User: A tryptophan in a glycine-rich loop marks this site on a DUF4183 domain-containing protein from an uncultured Caudovirales phage. How do mutations affect a 70-residue minibinder modelled against it?

Target: MAVFLSPFGGAGWQFFNNDGTVLWGGKIYTYAAGTNTPQATYTTSAGSIAHTNPIILNSAGRVSTGEIWLLSTSAYKFVLNTSADVLIATYDNVWGIGAAGGSEAITPIIYNATGTGSQTTFGLGSTPTNENLTNIYINGVYQQKNTYLLSGANLVFSTAPPVTSLIEVSFT

Starting binder: DSKKEMMEQMIEQMKAIIEQLKKSDSPRSKSYLQIFEAMLKLMKTLMKMGDYDSPQVKHNKRFIRAYLSQ

Co-folded model of the target and the binder:
């Protein structure tokens, strides 16, 4: 059974009542997306041991087994209730991270600059969301990731690009 | 001090992801947007409380890394 990590309610996620107190005994009901048909979630990446449904939050307002794993081919609806079954929130159409069910087109941003021979820090105008999808070229030559750092919206080279060099950055 | 800086960096990263998610109308993007907004709100609350060692921080870091790797 292939399962992917839930973006909702995993280990460390602390739930609260609307008044700000810890949601001791809170309930997470798990359904097939768009329905009230129960749909199992799993305690580990092995996908072998199902959570109870609802999942009962411990005295710290957390999922006691640590993680929520979702079936790879299915979307979920989560209903978060108090211990007294008063509705707090509903999260519908939830997919596990990396699950099939829709692709997202990512349009990269292209940044251009000219090297000065001394400047090492270049402002990209926005913060890259994924360092592994950032590609940097100096005069068309790919720069290995250990030659620079990304700090917020700043690109910082270990060695200043040569004067007149053409810097091109593709990032998301 | 360094834990506070890590949380500030995570908050900025979540803000960037939220802005990217707002550009899509797909149901998957809408559900991720709702979840990231909830995480951001919770992270801001933890920062205000000075709670830099919350298990929530570790969870958010793991989730962000998994999200960005897909």
């Amino acid at each position: 059974m292939a399962v992917f990590l839930s973006p909702f309610g995993g280990a460390g996620w602390q739930f609260f009542n609307n008044d700000g107190t810890v949601l001791w005994g809170g309930k997470i009901y798990t359904y097939a997306a768009g329905t009230n048909t129960p749909q199992a979630t799993y305690t580990t990446s092995a996908g072998s041991i199902a959570h109870t449904n609802p999942i009962i939050l411990n005295s710290a307002g957390r999922v006691s087994t640590g993680e929520i794993w979702l079936l790879s081919t299915s979307a979920y609806k989560f209903v978060l209730n108090t211990s007294a079954d008063v509705l707090i929130a509903t999260y519908d159409n939830v997919w596990g991270i990396g699950a099939a069910g829709g692709s997202e087109a990512i349009t990269p941003i292209i940044y251009n600059a000219t090297g000065t021979g001394s400047q090492t820090t270049f402002g990209l105008g926005s913060t890259p969301t994924n360092e592994n999808l950032t590609n940097i070229y100096i005069n068309g030559v790919y720069q290995q990731k250990n030659t620079y750092l990304l700090s917020g919206a700043n690109l910082v080279f270990s060695t200043a690009p040569p004067v007149t060099s053409l810097i091109e950055v593709s990032f998301t | 001090d360094s834990k506070k800086e890590m949380m500030e960096q995570m908050i900025e990263q979540m803000k960037a992801i939220i802005e990217q998610l707002k550009k899509s109308d797909s149901p998957r993007s809408k559900s991720y947007l709702q979840i990231f907004e909830a995480m951001l709100k919770l992270m801001k609350t933890l920062m205000k409380m000075g709670d830099y060692d919350s298990p929530q921080v570790k969870h958010n870091k793991r989730f962000i890394r998994a999200y960005l790797s897909q």

Expert: All structures and judgments of binding here come from computation, not experiment. The binder's second and third helices surround that tryptophan, the target's Trp13. Each variant is compared with the parent sequence, the best design up to that point.

User: What about S54Y/L68R? The binder's loop residue Ser54 grazes the target's Arg62, and Leu68, in the third helix, has no stable contact.

Expert: The variant comes out behind in the prediction. No reliable binding arrangement emerges, and the sparse original contacts don't explain why.

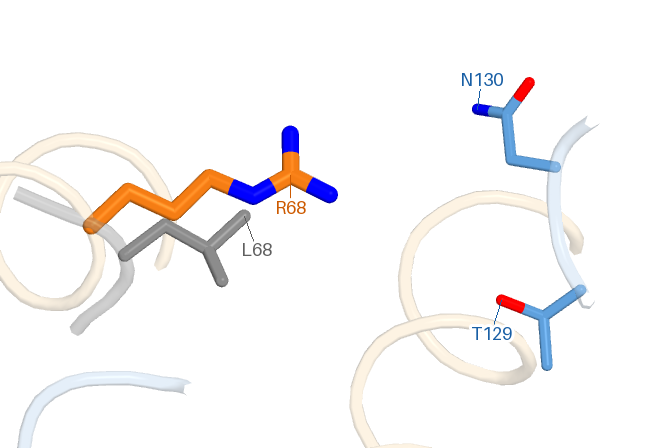
L68R near the target's Thr129 and Asn130, with the old side chain gray, the new one orange and target residues blue. Throughout, dashed lines are the polar contacts of just the one model drawn; a bond that most other predictions lack is treated as absent in the text.

User: And Q13R/S54T? The binder's Gln13, in the first helix, makes no lasting contact, while Ser54 skims the target's Arg62.

Expert: The prediction puts this behind, with its placement uncertain. Both variants so far replace Ser54, so the loop may favor a small residue, but neither tests that alone.

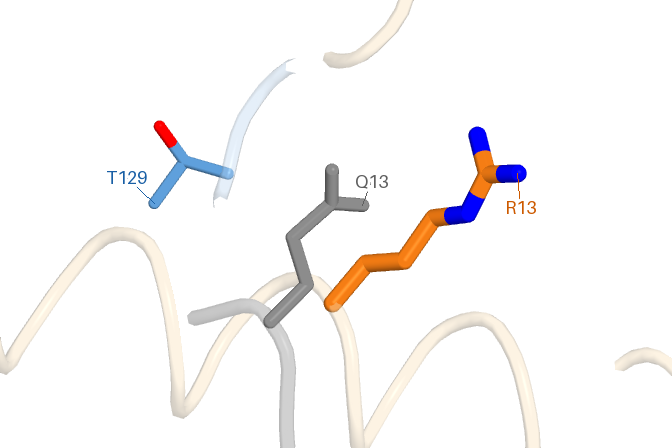
Q13R beside the target's Thr129.

User: I35M/A38F changes the second helix. Ile35 sits against the target's Pro7, Phe8, Trp13, Tyr91 and Val94, and Ala38 against Trp13.

Expert: It falls behind in the prediction and has no dependable docked structure. Phenylalanine may crowd Trp13, or flexible methionine may fit the hydrophobic patch less well than branched isoleucine.

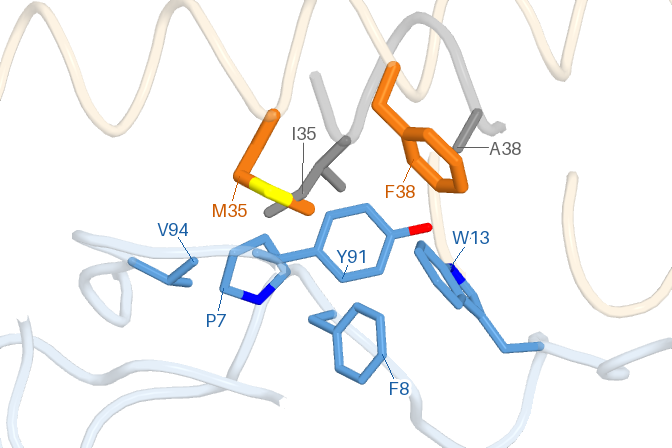
I35M/A38F with the target's Pro7, Phe8, Trp13, Tyr91 and Val94.

User: How does S29R/Q70L fare? Ser29, in the second helix, has no regular partner. The terminal Gln70 touches the target's Ile97 and Gly98, hydrogen bonding to the latter's backbone.

Expert: This pair also comes out behind, without a trustworthy predicted complex. Leucine's side chain cannot hydrogen bond, which could matter, though Arg29 may contribute.

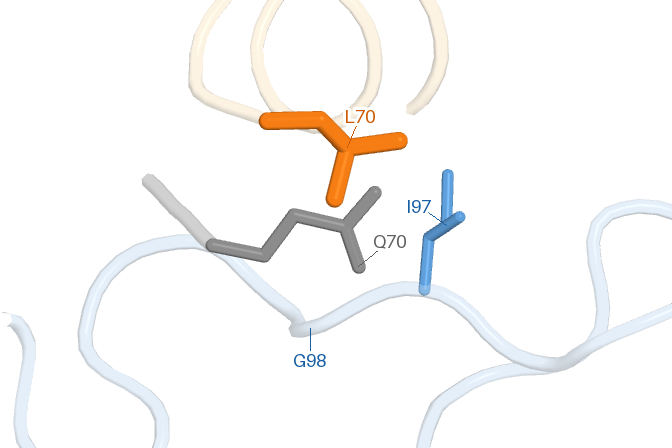
Q70L near the target's Ile97 and Gly98.

User: Consider P27L/Q56M. Pro27, at the start of the second helix, touches the target's Asn93. Gln56, in the third, lies against Gly12 and Trp13 and hydrogen bonds to the backbone from Gly12 through Gln14.

Expert: The prediction is about level, so the parent sequence stays. Leu27 still meets Asn93, and Met56 covers Gly12 and Trp13 without the hydrogen bonds. Nonpolar contact may compensate for their loss.

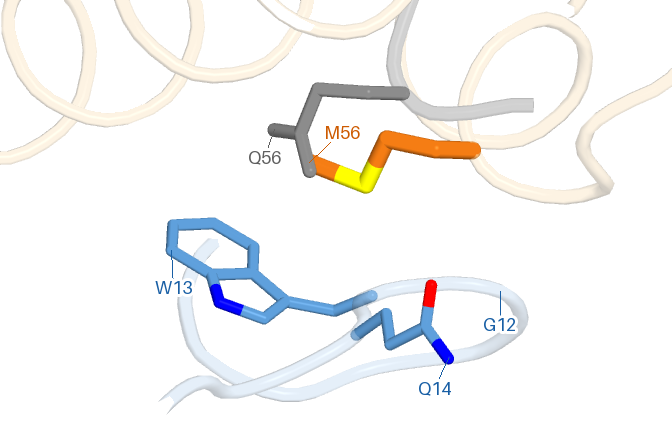
Q56M with the target's Gly12, Trp13 and Gln14.

User: What of I35V/P55V? Ile35 occupies the patch around the target's Pro7 and Val94, and Pro55, opening the third helix, rests on the target's Arg62.

Expert: It comes out behind, and the model cannot place it confidently. Valine may underfill the patch, or losing proline may loosen the start of the helix.

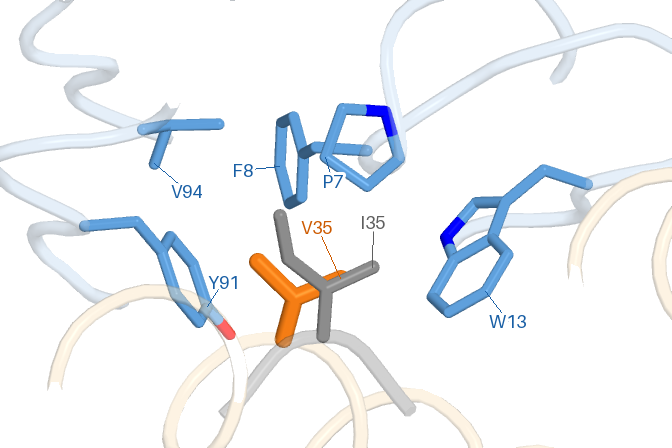
I35V among the target's Pro7, Phe8, Trp13, Tyr91 and Val94.

User: L42S/M49R alters the later turns of the second helix. Leu42 leans on the target's Phe16, and Met49 has no persistent contact.

Expert: This variant comes out ahead in the prediction and becomes the parent sequence. The binder shifts, with Ser42 hydrogen bonding to the backbone of the target's Gln14. Arg49 lies against Phe16 and bonds to Gly20's backbone, and the binder's Thr45 and Leu46 also reach Phe16. A smaller residue at 42 may let the helix settle, while arginine offers both a long stem for the ring and a polar tip for the backbone.

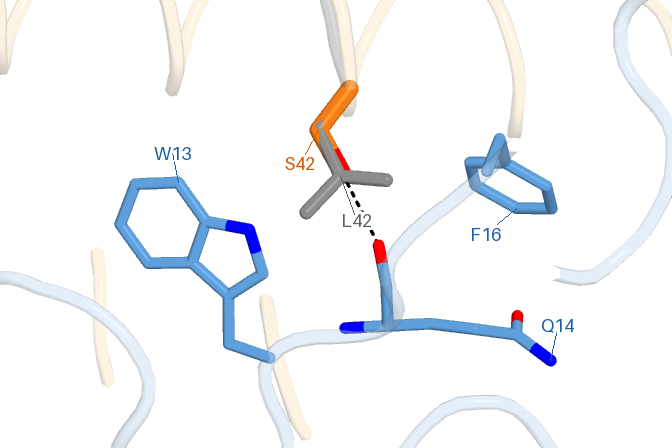
L42S with the target's Trp13, Gln14 and Phe16, the old binder overlaid on the new pose.

User: And Q56L/H59A? Gln56 now touches the target's Trp13 and bonds to Gln14's backbone. His59, a turn along, contacts Pro7, Gly10, Ala11 and Trp13, and bonds to Pro7's backbone.

Expert: The pair lands behind in the prediction. Leu56 touches Trp13 and Gln14, and Ala59 reaches only Ala11 and Gly12. Both hydrogen bonds disappear, and alanine probably leaves space that the histidine ring filled.

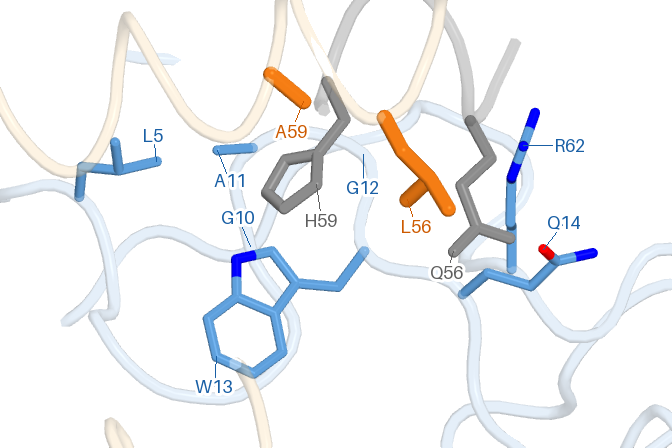
Q56L/H59A by the target's Leu5, Gly10 through Gln14, and Arg62.

User: What does Q56V/R62K do? Gln56 engages the target's Trp13 and Gln14, and the binder's Arg62, also in the third helix, touches the target's Leu5.

Expert: It comes out far behind in the prediction. The binder moves, Val56 merely brushes the loop, and Lys62 has no consistent partner. His59 also loses its bond to the target's Pro7. Short, branched valine may lack the reach for Trp13, though lysine could share the cost.

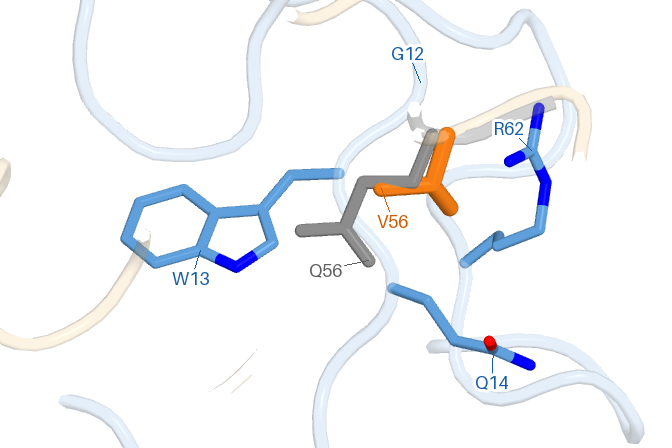
Q56V with the target's Gly12, Trp13, Gln14 and Arg62, the old binder overlaid on the new pose.

User: How about R49L/S54D? Arg49 engages the target's Phe16 and Gly20, while Ser54 lightly touches the target's Gly12 and Arg62.

Expert: The prediction places it behind the parent sequence. Asp54 forms a salt bridge with the target's Arg62, but Leu49 loses its hold and the binder shifts. The new charge pair apparently cannot offset what is lost.

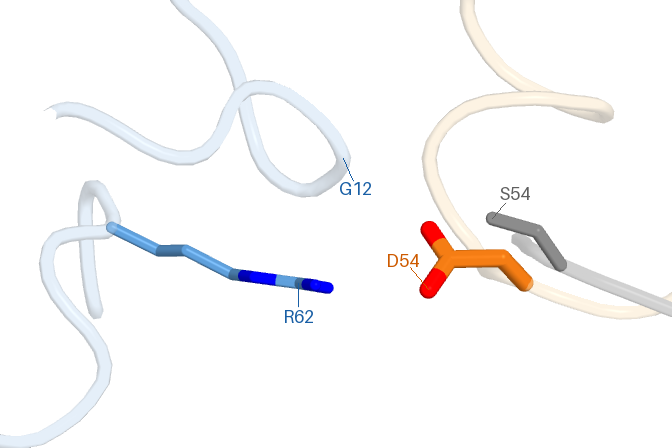
S54D with the target's Gly12 and Arg62, the old binder overlaid on the new pose.

User: Take R28Q/Q56L. Arg28, early in the second helix, lies against the target's Trp95, and Gln56 meets Trp13 and Gln14.

Expert: This one ends up far behind, with no credible predicted placement. Leu56 still allowed docking when paired with Ala59, so losing arginine's contact with Trp95 may add to the damage.

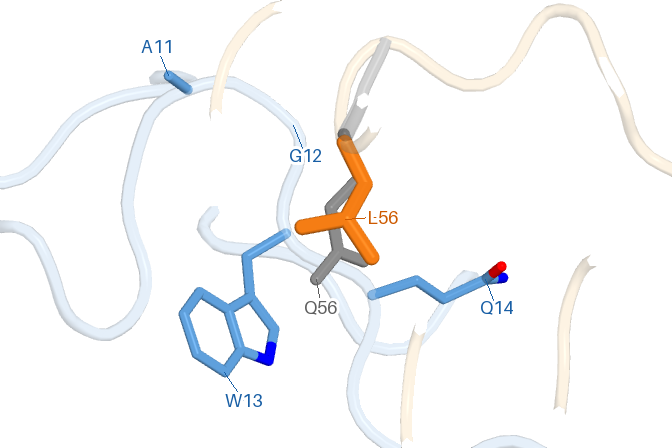
Q56L by the target's Ala11 through Gln14, the variant overlaid on the earlier design's pose.

User: And A38M/R49T? Ala38 sits against the target's Trp13 and Tyr91, and Arg49 spans Phe16 and Gly20.

Expert: Far behind is the prediction here, and the complex is unresolved. Methionine, like phenylalanine earlier, may be too large beside those rings, while threonine probably cannot match arginine's reach.

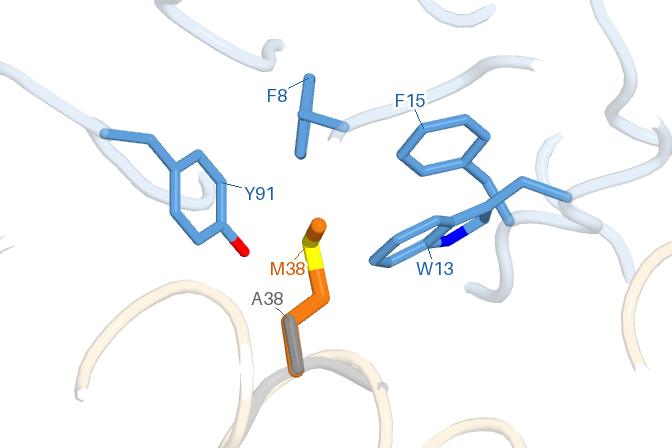
A38M among the target's Phe8, Trp13, Phe15 and Tyr91, the variant overlaid on the earlier design's pose.

User: What happens with T45I/Q56M? Thr45, in the second helix, touches the target's Phe16. Gln56 has its Trp13 contact and Gln14 backbone bond.

Expert: The prediction puts it ahead, and both mutations enter the parent sequence. Ile45 covers Phe16 and Gly20. Met56 lies on Trp13, its backbone bonding to Gly12's, and His59 gains a bond to the target's Ala11, although Ser42 loses its own to Gln14. Nonpolar side chains plausibly suit both rings. The earlier Q56M variant was level, which hints at Ile45, but the surrounding sequence differed.

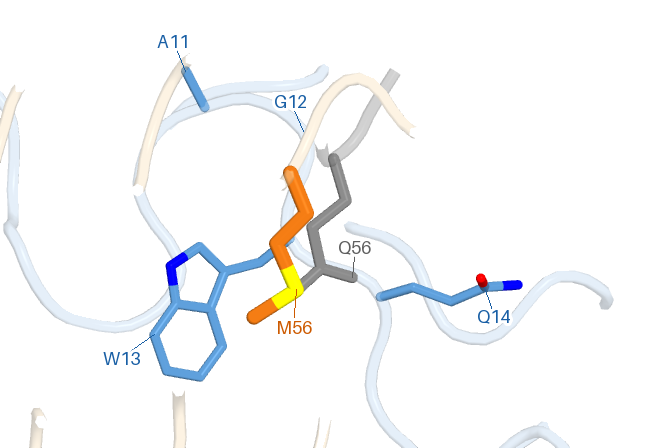
Q56M with the target's Ala11, Gly12, Trp13 and Gln14.

User: F63W/L68F enlarges two residues in the third helix. Phe63 rests against the target's Pro7 and Ile97, and Leu68 grazes Thr129, Asn130 and Leu133.

Expert: It drops far behind in the prediction. Trp63 keeps the same partners, and Phe68 finds no lasting one. The binder shifts, breaking the bonds from Gln34, Arg49 and Met56 to the target's Thr90, Gly20 and Gly12. Added bulk may lever the helices out of position.

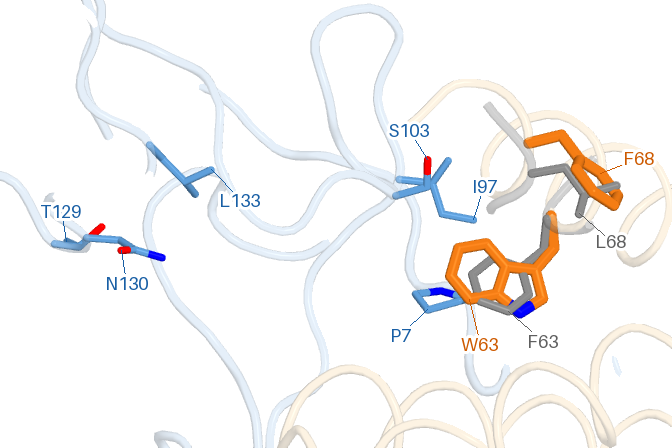
F63W/L68F with the target's Pro7, Ile97, Ser103, Thr129, Asn130 and Leu133.

User: What about R49K/P55L? Arg49 contacts the target's Phe16 and bonds to Gly20, and Pro55 sits against the target's Gly12 and Arg62.

Expert: The variant comes out behind in the prediction. In a shifted arrangement, Lys49 keeps the Gly20 bond but leaves Phe16, Leu55 loses contact, and Met56's backbone bond breaks. Positive charge alone may not replace arginine's flat end group, and proline may help position the helix.

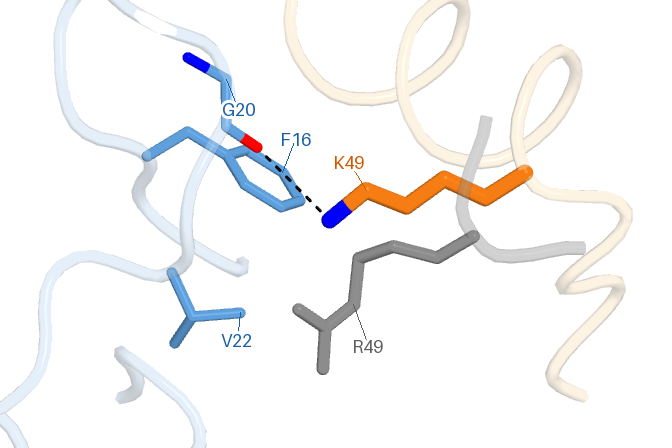
R49K with the target's Phe16, Gly20 and Val22.

User: And P27L/S42A? Pro27 now just brushes the target's Asn93, and Ser42 touches Phe16.

Expert: This comes out ahead in the prediction, so both mutations are kept. Leu27 remains marginal, and Ala42 rests on Phe16. With serine's hydrogen bond already gone, small, helix-favoring alanine may suit the ring better, though the two mutations aren't separated.

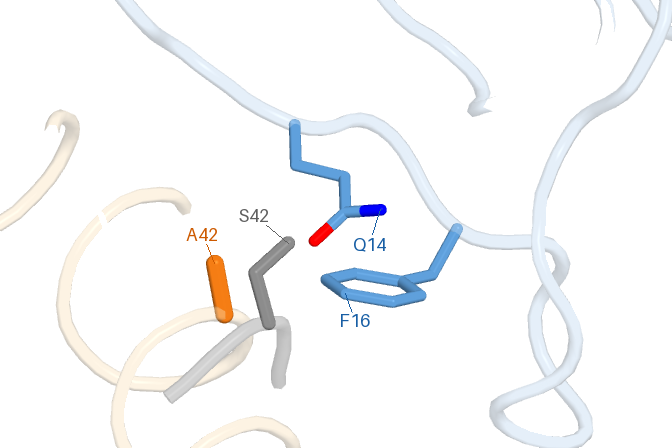
S42A beside the target's Gln14 and Phe16.

User: Which design is best overall, and what does this target want?

Expert: That P27L/S42A variant, carrying P27L/L42A/T45I/M49R/Q56M relative to the start. It comes out far ahead of the starting binder, with a confidently predicted interface.

Final binder: DSKKEMMEQMIEQMKAIIEQLKKSDSLRSKSYLQIFEAMLKAMKILMKRGDYDSPMVKHNKRFIRAYLSQ

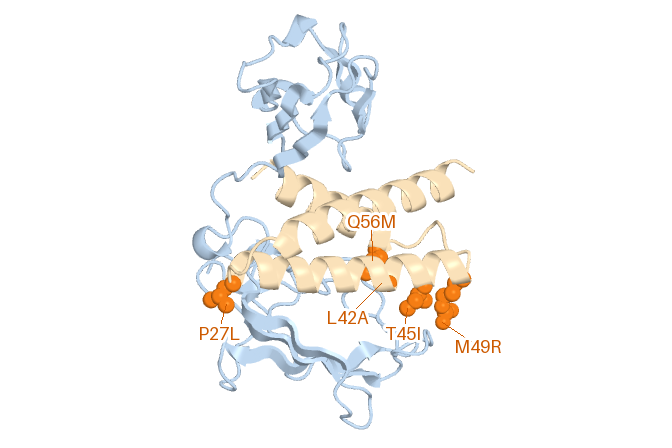
The whole final complex, with the target pale blue, the binder pale orange and side chains that differ from the start as orange spheres.

Every variant pairs mutations, so single-position preferences are inferences. The predictions favor close cover of two target rings. Trp13 takes the binder's small Ala38, flexible Met39 and Met56, and His59, which also bonds to the loop backbone. Phe16 takes a small residue at 42, nonpolar Ile45 and Leu46, and Arg49, whose tip reaches Gly20.

Nearby, the predictions favor keeping Ile35 against the target's Pro7 and Val94, Phe63 against Pro7 and Ile97, and Pro55 against Gly12. The binder's polar Arg28, Ser31, Gln34 and Gln70 hydrogen bond to target backbone around the edges. They disfavor variants that add bulk at 38 or 63, put valine or leucine at 56, or replace Ile35, Arg49, Ser54, Pro55 or His59, even when one gains a salt bridge.